The target is an endonuclease/exonuclease/phosphatase domain-containing protein from the spider Araneus ventricosus, possibly a single domain of it. Its binding site comprised an N-terminal strand, a neighboring helix and several loops. All effects on binding described here were estimated from modeled structures, and none was tested by experiment.

Target sequence: MGTFISWNCRGIRSKLQDLKGLINYFHPVCIGLQETFLSTNNPLKLRGYNSVRRDAATGSNHSGGVCILTSNLYPSTPLSLHTSLQAVAVQVHARTLVTVCSVYLPPHDDIRQQDLDTLVDQLPTPFILLCDFNGHSALWGSDVTNSRGLQIERFNHQKRLYCNK

Starting minibinder, 90 residues: MKVIITLLIPVESEEEAEEIAEELRELGYDVEVDGNIVSLILRGTLPLELSISEDDDGAYLIINGNKLPISKKTYERLKNAVLIVEIEDE

Modelled complex:
């Protein structure tokens, strides 16, 4: 299938050399980035990779933002998501068609289970949900035809993601 | 579906890397050190839950629902980890 990377980068512009290093070493199919801190005036261009992103609301703050970088070696199509969550998704034709979603779930936000369920319901299976590791970790949830989607559970002082068969 | 998950954990020195690696090895996990980077390697099948948490009593690495106590130093470094997922074909 390939290599997928999840990285909460907390500002990608100052870490482009690290990003290039990850690309050069792992040659990933996709990199899901969280907390990119990008605005519309900040292009993210990397040779050999296409970007699909959702920036945080403009207001001069540098919080939030998500991105998926997908290798040009794989045909891919962005998905239109209808969600208030900071999330982007693409379908990628690696060996098989797989949906990749990068989502940022801010700590201490009141994220409702309904919002997570609604996001996951929009993801064709099989899918990979990439979330930041700090309090949340998205795990790929299905390996069967007609498989169940990833089920996500939330805890009060920590947030974690569970994959349900 | 088989998966190899590597957590790349950057630290400030090779000495710190060896300390964290020894802690994680004592928990029974496959760990490699290269310079200032600790690699925690998990092999398994999906579904796989992986997270970290902190409460008043301590810090934890959580794998498939099992809370494993870790030092606060290890927790702080895990917050900056890069998650590498390698998925094998069926």
């Amino acid at each position: 299938m390939g290599t997928f990377i999840s990285w909460n980068c907390r500002g990608i512009r100052s870490k482009l050399q690290d990003l290039k290093g990850l690309i050069n070493y792992f040659h990933p199919v996709c990199i899901g980035l969280q907390e990119t801190f990008l605005s519309t005036n900040n292009p993210l261009k990397l040779r050999g990779y296409n970007s699909v992103r959702r920036d945080a609301a403009t207001g001069s703050n540098h919080s939030g933002g998500v991105c998926i970088l997908t290798s040009n070696l794989y045909p891919s199509t962005p998905l239109s998501l209808h969600t208030s969550l900071q999330a982007v998704a693409v379908q990628v034709h690696a060996r098989t068609l797989v949906t990749v979603c990068s989502v940022y779930l801010p700590p201490h936000d009141d994220i409702r289970q309904q919002d997570l369920d609604t996001l996951v319901d929009q993801l064709p299976t099989p899918f990979i949900l990439l979330c930041d590791f700090n309090g949340h970790s998205a795990l790929w949830g299905s390996d069967v035809t007609n498989s169940r989607g990833l089920q996500i559970e939330r805890f009060n002082h920590q947030k974690r993601l569970y994959c349900n068969k | 579906m088989k998966v190899i998950i590597t957590l790349l954990i950057p630290v400030e020195s090779e000495e710190e890397a060896e300390e964290i690696a020894e802690e994680l090895r004592e928990l029974g996990y496959d760990v490699e050190v290269d310079g200032n980077i600790v690699s925690l390697i998990l092999r398994g099948t999906l579904p796989l839950e992986l997270s970290i948490s902190e409460d008043d009593d301590g810090a934890y690495l959580i794998i498939n629902g099992n809370k494993l106590p870790i030092s606060k130093k290890t927790y702080e470094r895990l917050k900056n980890a890069v998650l590498i997922v390698e998925i094998e074909d069926e």

The binder's C-terminal strand paired with the target's N-terminal strand: binder L83, V85 and I87 made backbone hydrogen bonds to target S6, F4 and M1/G2, respectively. Binder V82, I84 and L8 covered a hydrophobic patch of target I5, W7, L22 and F26, while binder L7 and I52 lay against target F133. Each step was made on, and compared with, the best design so far, called the reference.

Step 1 was M1R/L50A/D89N. Binder M1 had rested on target D143, L50 had grazed target F133 and S137, and D89 had formed a salt bridge to target R95 and a hydrogen bond to the target's M1 backbone. Predicted binding was about the same, so the starting design stayed the reference. The binder shifted and none of the new residues held a steady contact, suggesting that these interactions near the chain ends contributed little.

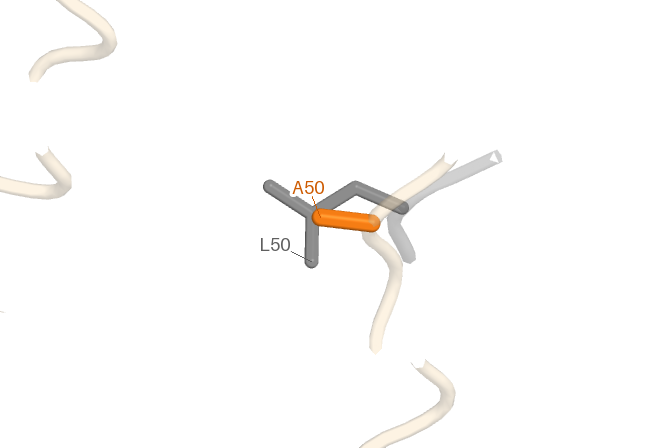
L50A, with the old binder laid onto the new pose, the old side chain gray and the new one orange; target residues, blue in close-ups, are too distant to be drawn here. These views use one predicted model apiece and draw its polar contacts as dashes; the text counts only contacts that most of the models share.

Step 2, I5Y/L7G/L48W, altered the binder's first strand and a loop. L7 had contacted target F133, while L48 and, faintly, I5 had met target L139. The combination was predicted to be harmless but no help. Y5 settled against target L139, W48 only skimmed that region and G7 lost contact. New contacts, including binder S51 with target G135 and binder D55 with target N156, may have offset the missing leucine.

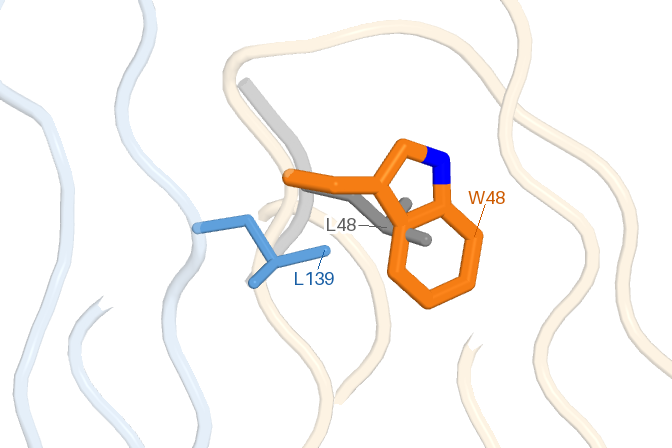
L48W beside target L139.

In step 3, L46F/L50A/L83V, loop residue L46 had lacked a steady partner, L50 had brushed target F133, and L83 had lain against target S6. The predicted effect was neutral. V83 kept the backbone bond to S6 and met target C163, F46 found no partner, and binder L7 and I52 came off target F133. Valine favors strands, which probably helped preserve the pairing.

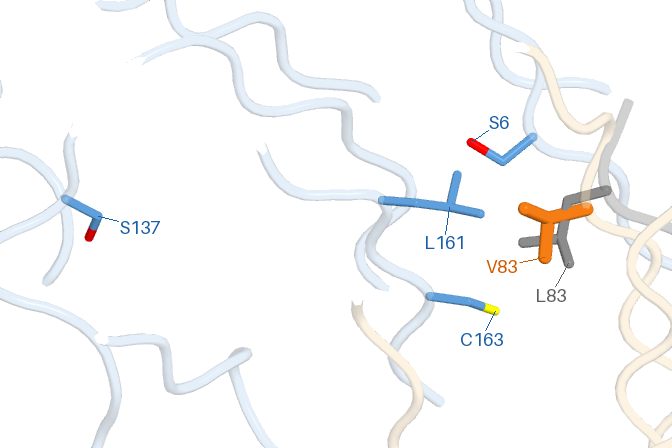
L83V with target S6, S137, L161 and C163.

Step 4 combined L48W/S51N/E88F. L48 had leaned on target L139, whereas strand residues S51 and E88 had only grazed target F133/R160 and M1, respectively. Predicted binding hardly changed. All three replacements made only glancing contacts in a shifted pose, so the added aromatic rings apparently found nowhere to bury themselves.

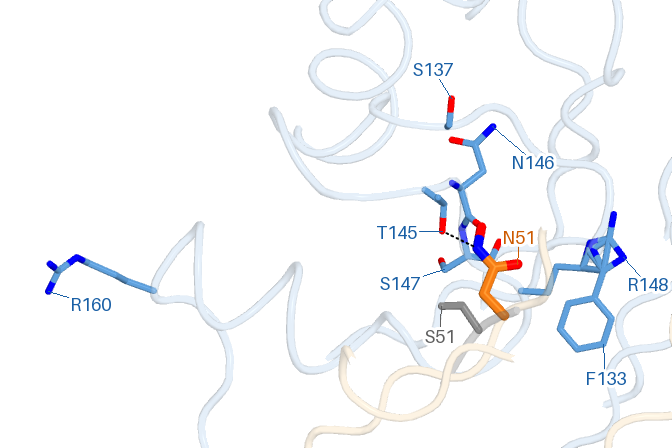
S51N with nearby target residues, including F133, R148 and R160.

Step 5 made the single substitution K79Q in the binder's second helix, where the lysine had hydrogen-bonded to target R10 through its backbone and rested on target N134. This was predicted to be harmless. Q79 retained neither interaction and merely brushed target H136, which implied that both were dispensable.

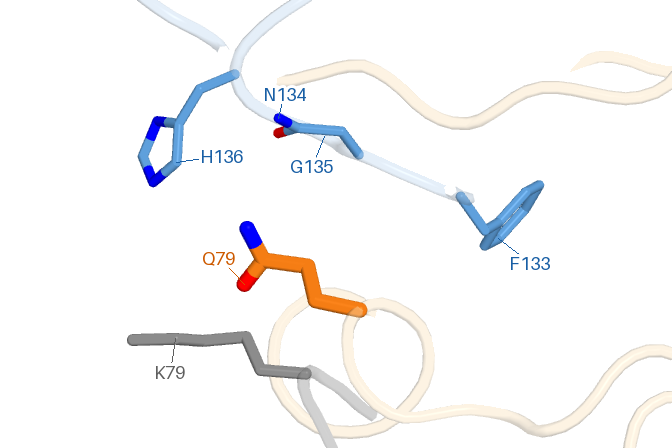
K79Q with target F133, N134, G135 and H136.

Step 6, K79R, replaced the same neighbor of target R10 and N134 with arginine. Predicted binding was neither stronger nor weaker. R79 sat close to the like charge of target R10, but any repulsion seemed small, perhaps because the pose adjusted.

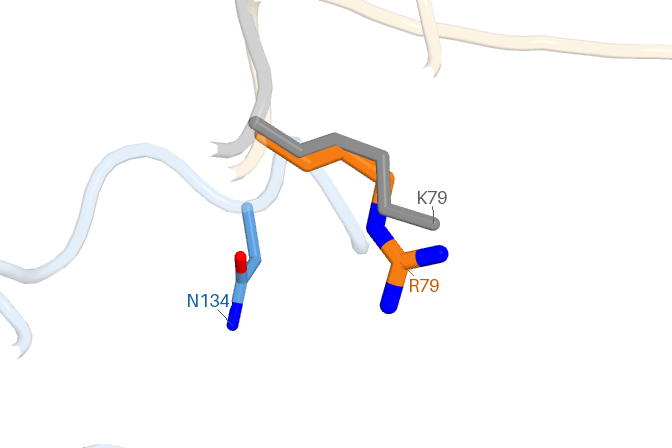
K79R beside target N134.

Step 7, E90D, shortened the binder's terminal side chain, which had no stable target contact. The predicted effect was negligible. D90 was equally unengaged, and the binder shifted enough to break the hydrogen bonds from its K79 and N80 to target R10. Those bonds therefore appeared to carry little weight.

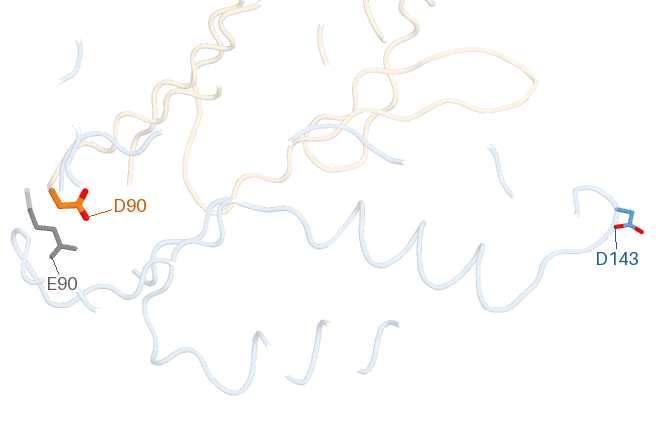
E90D with target D143.

Step 8 tested L50A alone, at a strand position that had lightly touched target F133 and S137. Predicted binding stayed level. After a shift in pose, the smaller A50 sat directly against F133, so closer approach may have made up for the lost bulk.

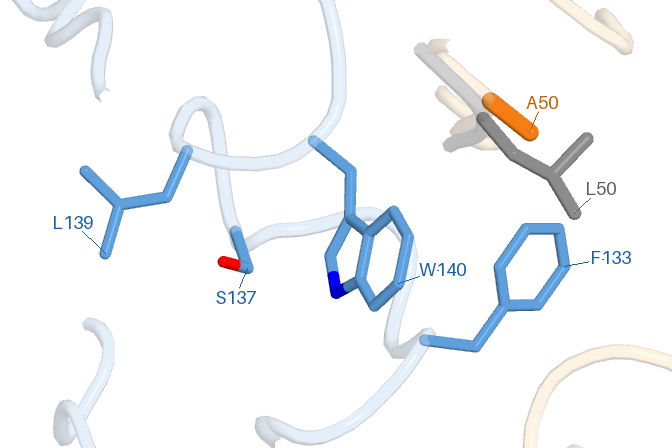
L50A with target F133, S137, L139 and W140.

Step 9 was L8F/K79S/D89N. L8 had contacted target F26, K79 target R10 and N134, and D89 target R95 and M1. Together the substitutions were predicted to be harmless. F8 stayed on F26, S79 kept the backbone bond to R10, and N89 touched R95 without a salt bridge. Binder I87 lost its backbone bond to target M1, possibly balanced by new contacts with target G141 and H136.

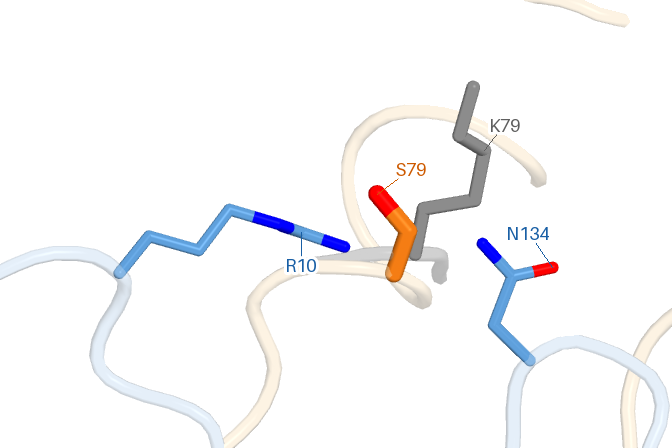
K79S with target R10 and N134.

Step 10, E88M, changed a residue near the end of the pairing strand that had just reached target M1. There was no clear predicted effect. M88 had no lasting contact, so its hydrophobic side chain presumably gained no burial. Binder L7 also left target F133, and K79 lost its bond to target R10.

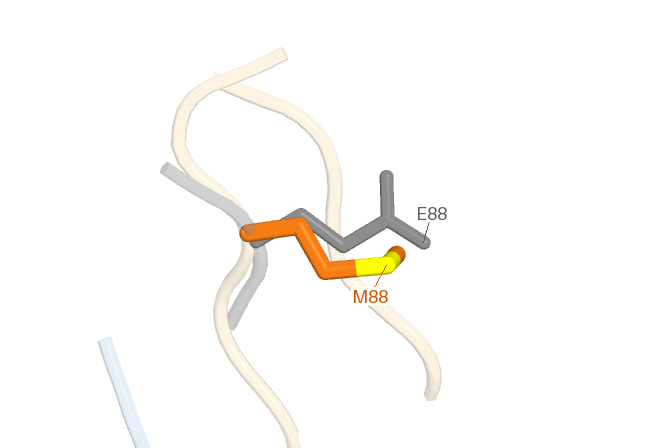
E88M, with no target residue near enough to be drawn.

Step 11 introduced L46K/E49I/L83P. L46 had been unengaged, loop residue E49 had formed a salt bridge with target R160, and L83 had paired with target S6. Predicted binding was much weaker. K46 made a backbone bond to target R160, I49 grazed target W140, and binder I52 and K79 lost target N134. P83 still bonded to S6 in the model, but proline cannot donate a backbone hydrogen bond and fits strands poorly. That made it the likeliest culprit, although it was never tested alone.

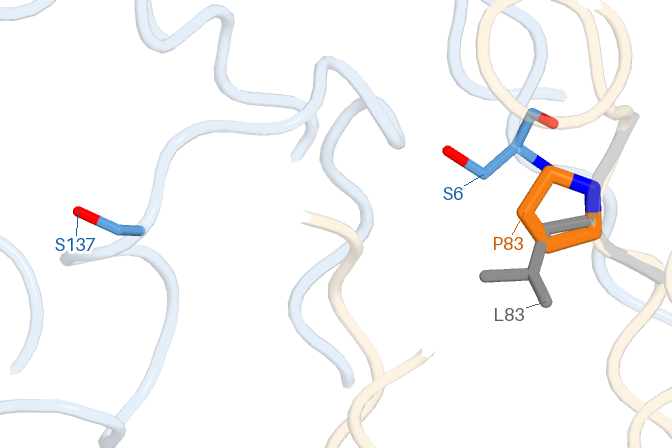
L83P with target S6 and S137.

In step 12, L46T/E54S/V85T, only V85 had held a steady contact, engaging target F4 by both backbone and side chain. The predicted effect was neutral. T85 kept the backbone bond but lay against target L150, T46 reached target I152, and S54 skimmed target V144. Threonine is branched like valine, which may explain why the strand pairing survived.

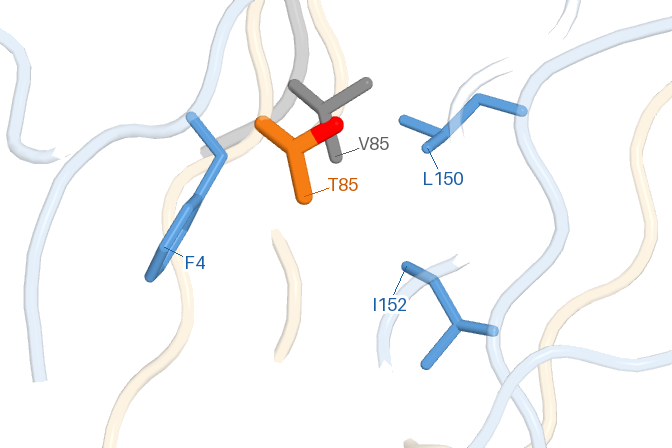
V85T with target F4, L150 and I152.

Step 13, L46K/I63L/E90D, changed two loop residues and a strand residue, none in stable contact with the target. The set was predicted to be harmless. The replacements also stayed unengaged, and this tolerance argued against L46K alone having caused the loss in step 11.

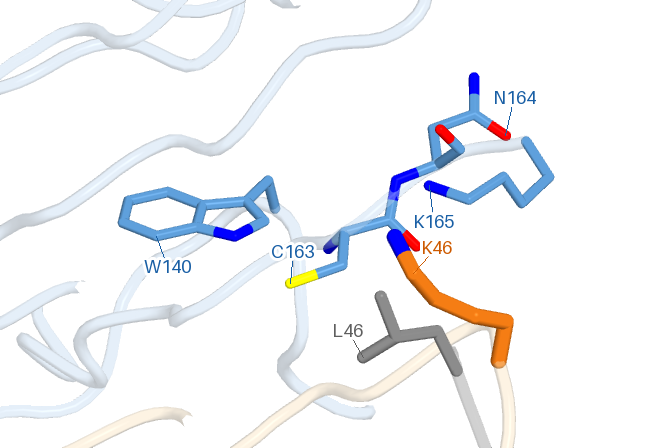
L46K with target W140, C163, N164 and K165.

Step 14 was E49S/K67P/L78F. E49 had paired with the charge of target R160, strand residue K67 had no partner, and helix residue L78 had brushed target F133. Predicted binding was essentially unchanged, leaving the starting design as the reference. F78 lay more fully on F133, while the salt bridge and the bonds to target R10 disappeared. Either those polar contacts mattered little or the aromatic contact compensated. P67 stayed clear of the target.

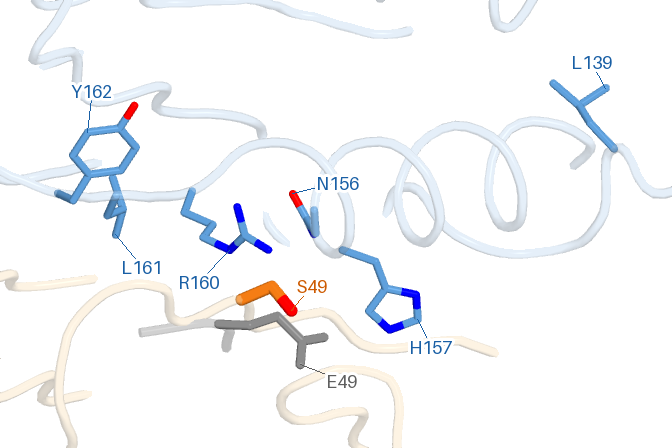
E49S with nearby target residues, including N156, H157 and R160.

Step 15 made the single substitution L46W, at the loop position where leucine had no steady hold on the target. The predicted effect was positive, and this design became the reference. W46 lay against target I128, L139, W140 and G141, while the shifted binder gave up contacts with target N134 and the K79 bond to target R10. The broad indole ring probably covered a largely hydrophobic surface that leucine had left unused. Phenylalanine, lysine and threonine had brought no gain here, though each had come with other substitutions.

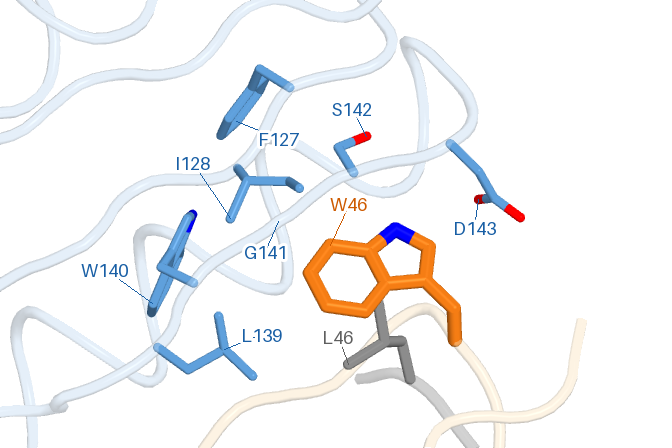
L46W with nearby target residues, including I128, L139, W140 and G141.

Step 16 added L48M/V85I/E86D to that design. In the reference, L48 had skimmed target L139 to G141, V85 had bonded to the backbone of target F4 while leaning on L139, and E86 had rested on target T3. The combination was predicted to be helpful and was carried forward as the new reference. I85 engaged F4 with its side chain as well as its backbone, D86 hydrogen-bonded to T3, and M48 had no steady contact. Binder W46, K79 and L83 also gained target P126, N134 and F133, respectively. A closer fit along the paired strands was a plausible cause, but no substitution could be credited individually.

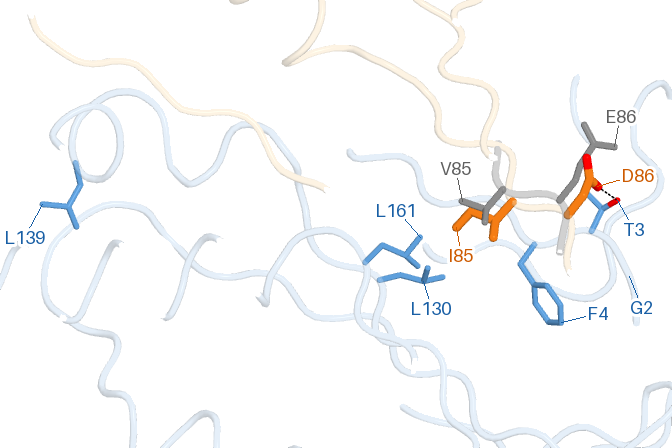
V85I and E86D with nearby target residues, including G2, T3 and F4.

Step 17 was I62M/A81L/I84F. Strand residue I62 had no partner, loop residue A81 had grazed target S6 and W7, and I84 had sat on target I5 and F26. The predicted effect was strongly negative, and the reference was kept. M62 brushed target E153, L81 met target F133, and F84 added target L22 to its contacts. However, binder L7 and L83 lost F133, and K79 lost target N134. Extra bulk at 81 or 84 may have pushed the binder out of position, though the contacts did not settle which substitution was responsible.

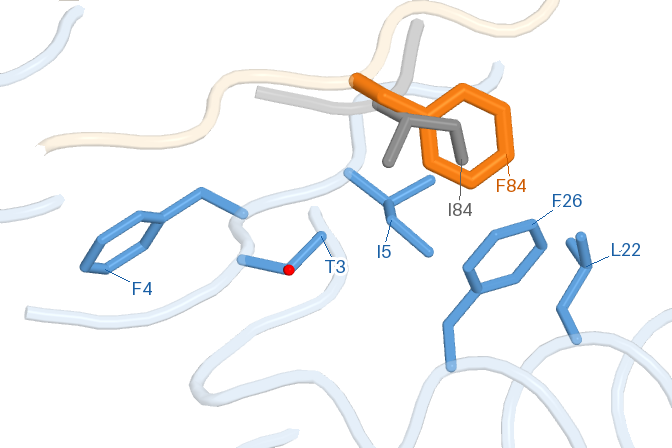
I84F with target T3, F4, I5, L22 and F26.

The best design overall was that of step 16, carrying L46W/L48M/V85I/E86D. Its predicted binding was stronger than that of the starting design, and its interface was modeled with confidence.

Final sequence: MKVIITLLIPVESEEEAEEIAEELRELGYDVEVDGNIVSLILRGTWPMELSISEDDDGAYLIINGNKLPISKKTYERLKNAVLIIDIEDE

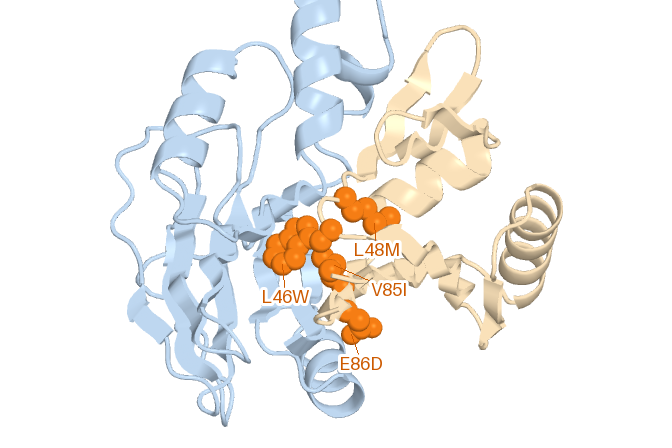
The whole final complex, with the target pale blue, the binder pale orange and the side chains that differ from the start shown as orange spheres.

The predictions favored a binder that paired a regular strand with target M1 to S6, through the backbone of binder positions 83, 85 and 87. Aliphatic side chains suited this strand: V82 on target W7 and L22, I84 on target I5 and F26, I85 on target F4, and I87 on target M1, F4 and I128. A short polar residue at 86 could bond to target T3, though D86 and I85 were favored only as a set with M48. Around the strand, binder L8 covered target F26, and binder L7, L50, I52 and L83 gathered on target F133. The clearest single gain came from tryptophan at binder position 46, which finished against target P126 and I128.

The predictions were largely indifferent to the binder's chain ends and to polar contacts with target R10, R95 and R160. They argued against proline in the pairing strand and against enlarging binder positions 81 and 84 together, with the caution that both warnings came from combined substitutions.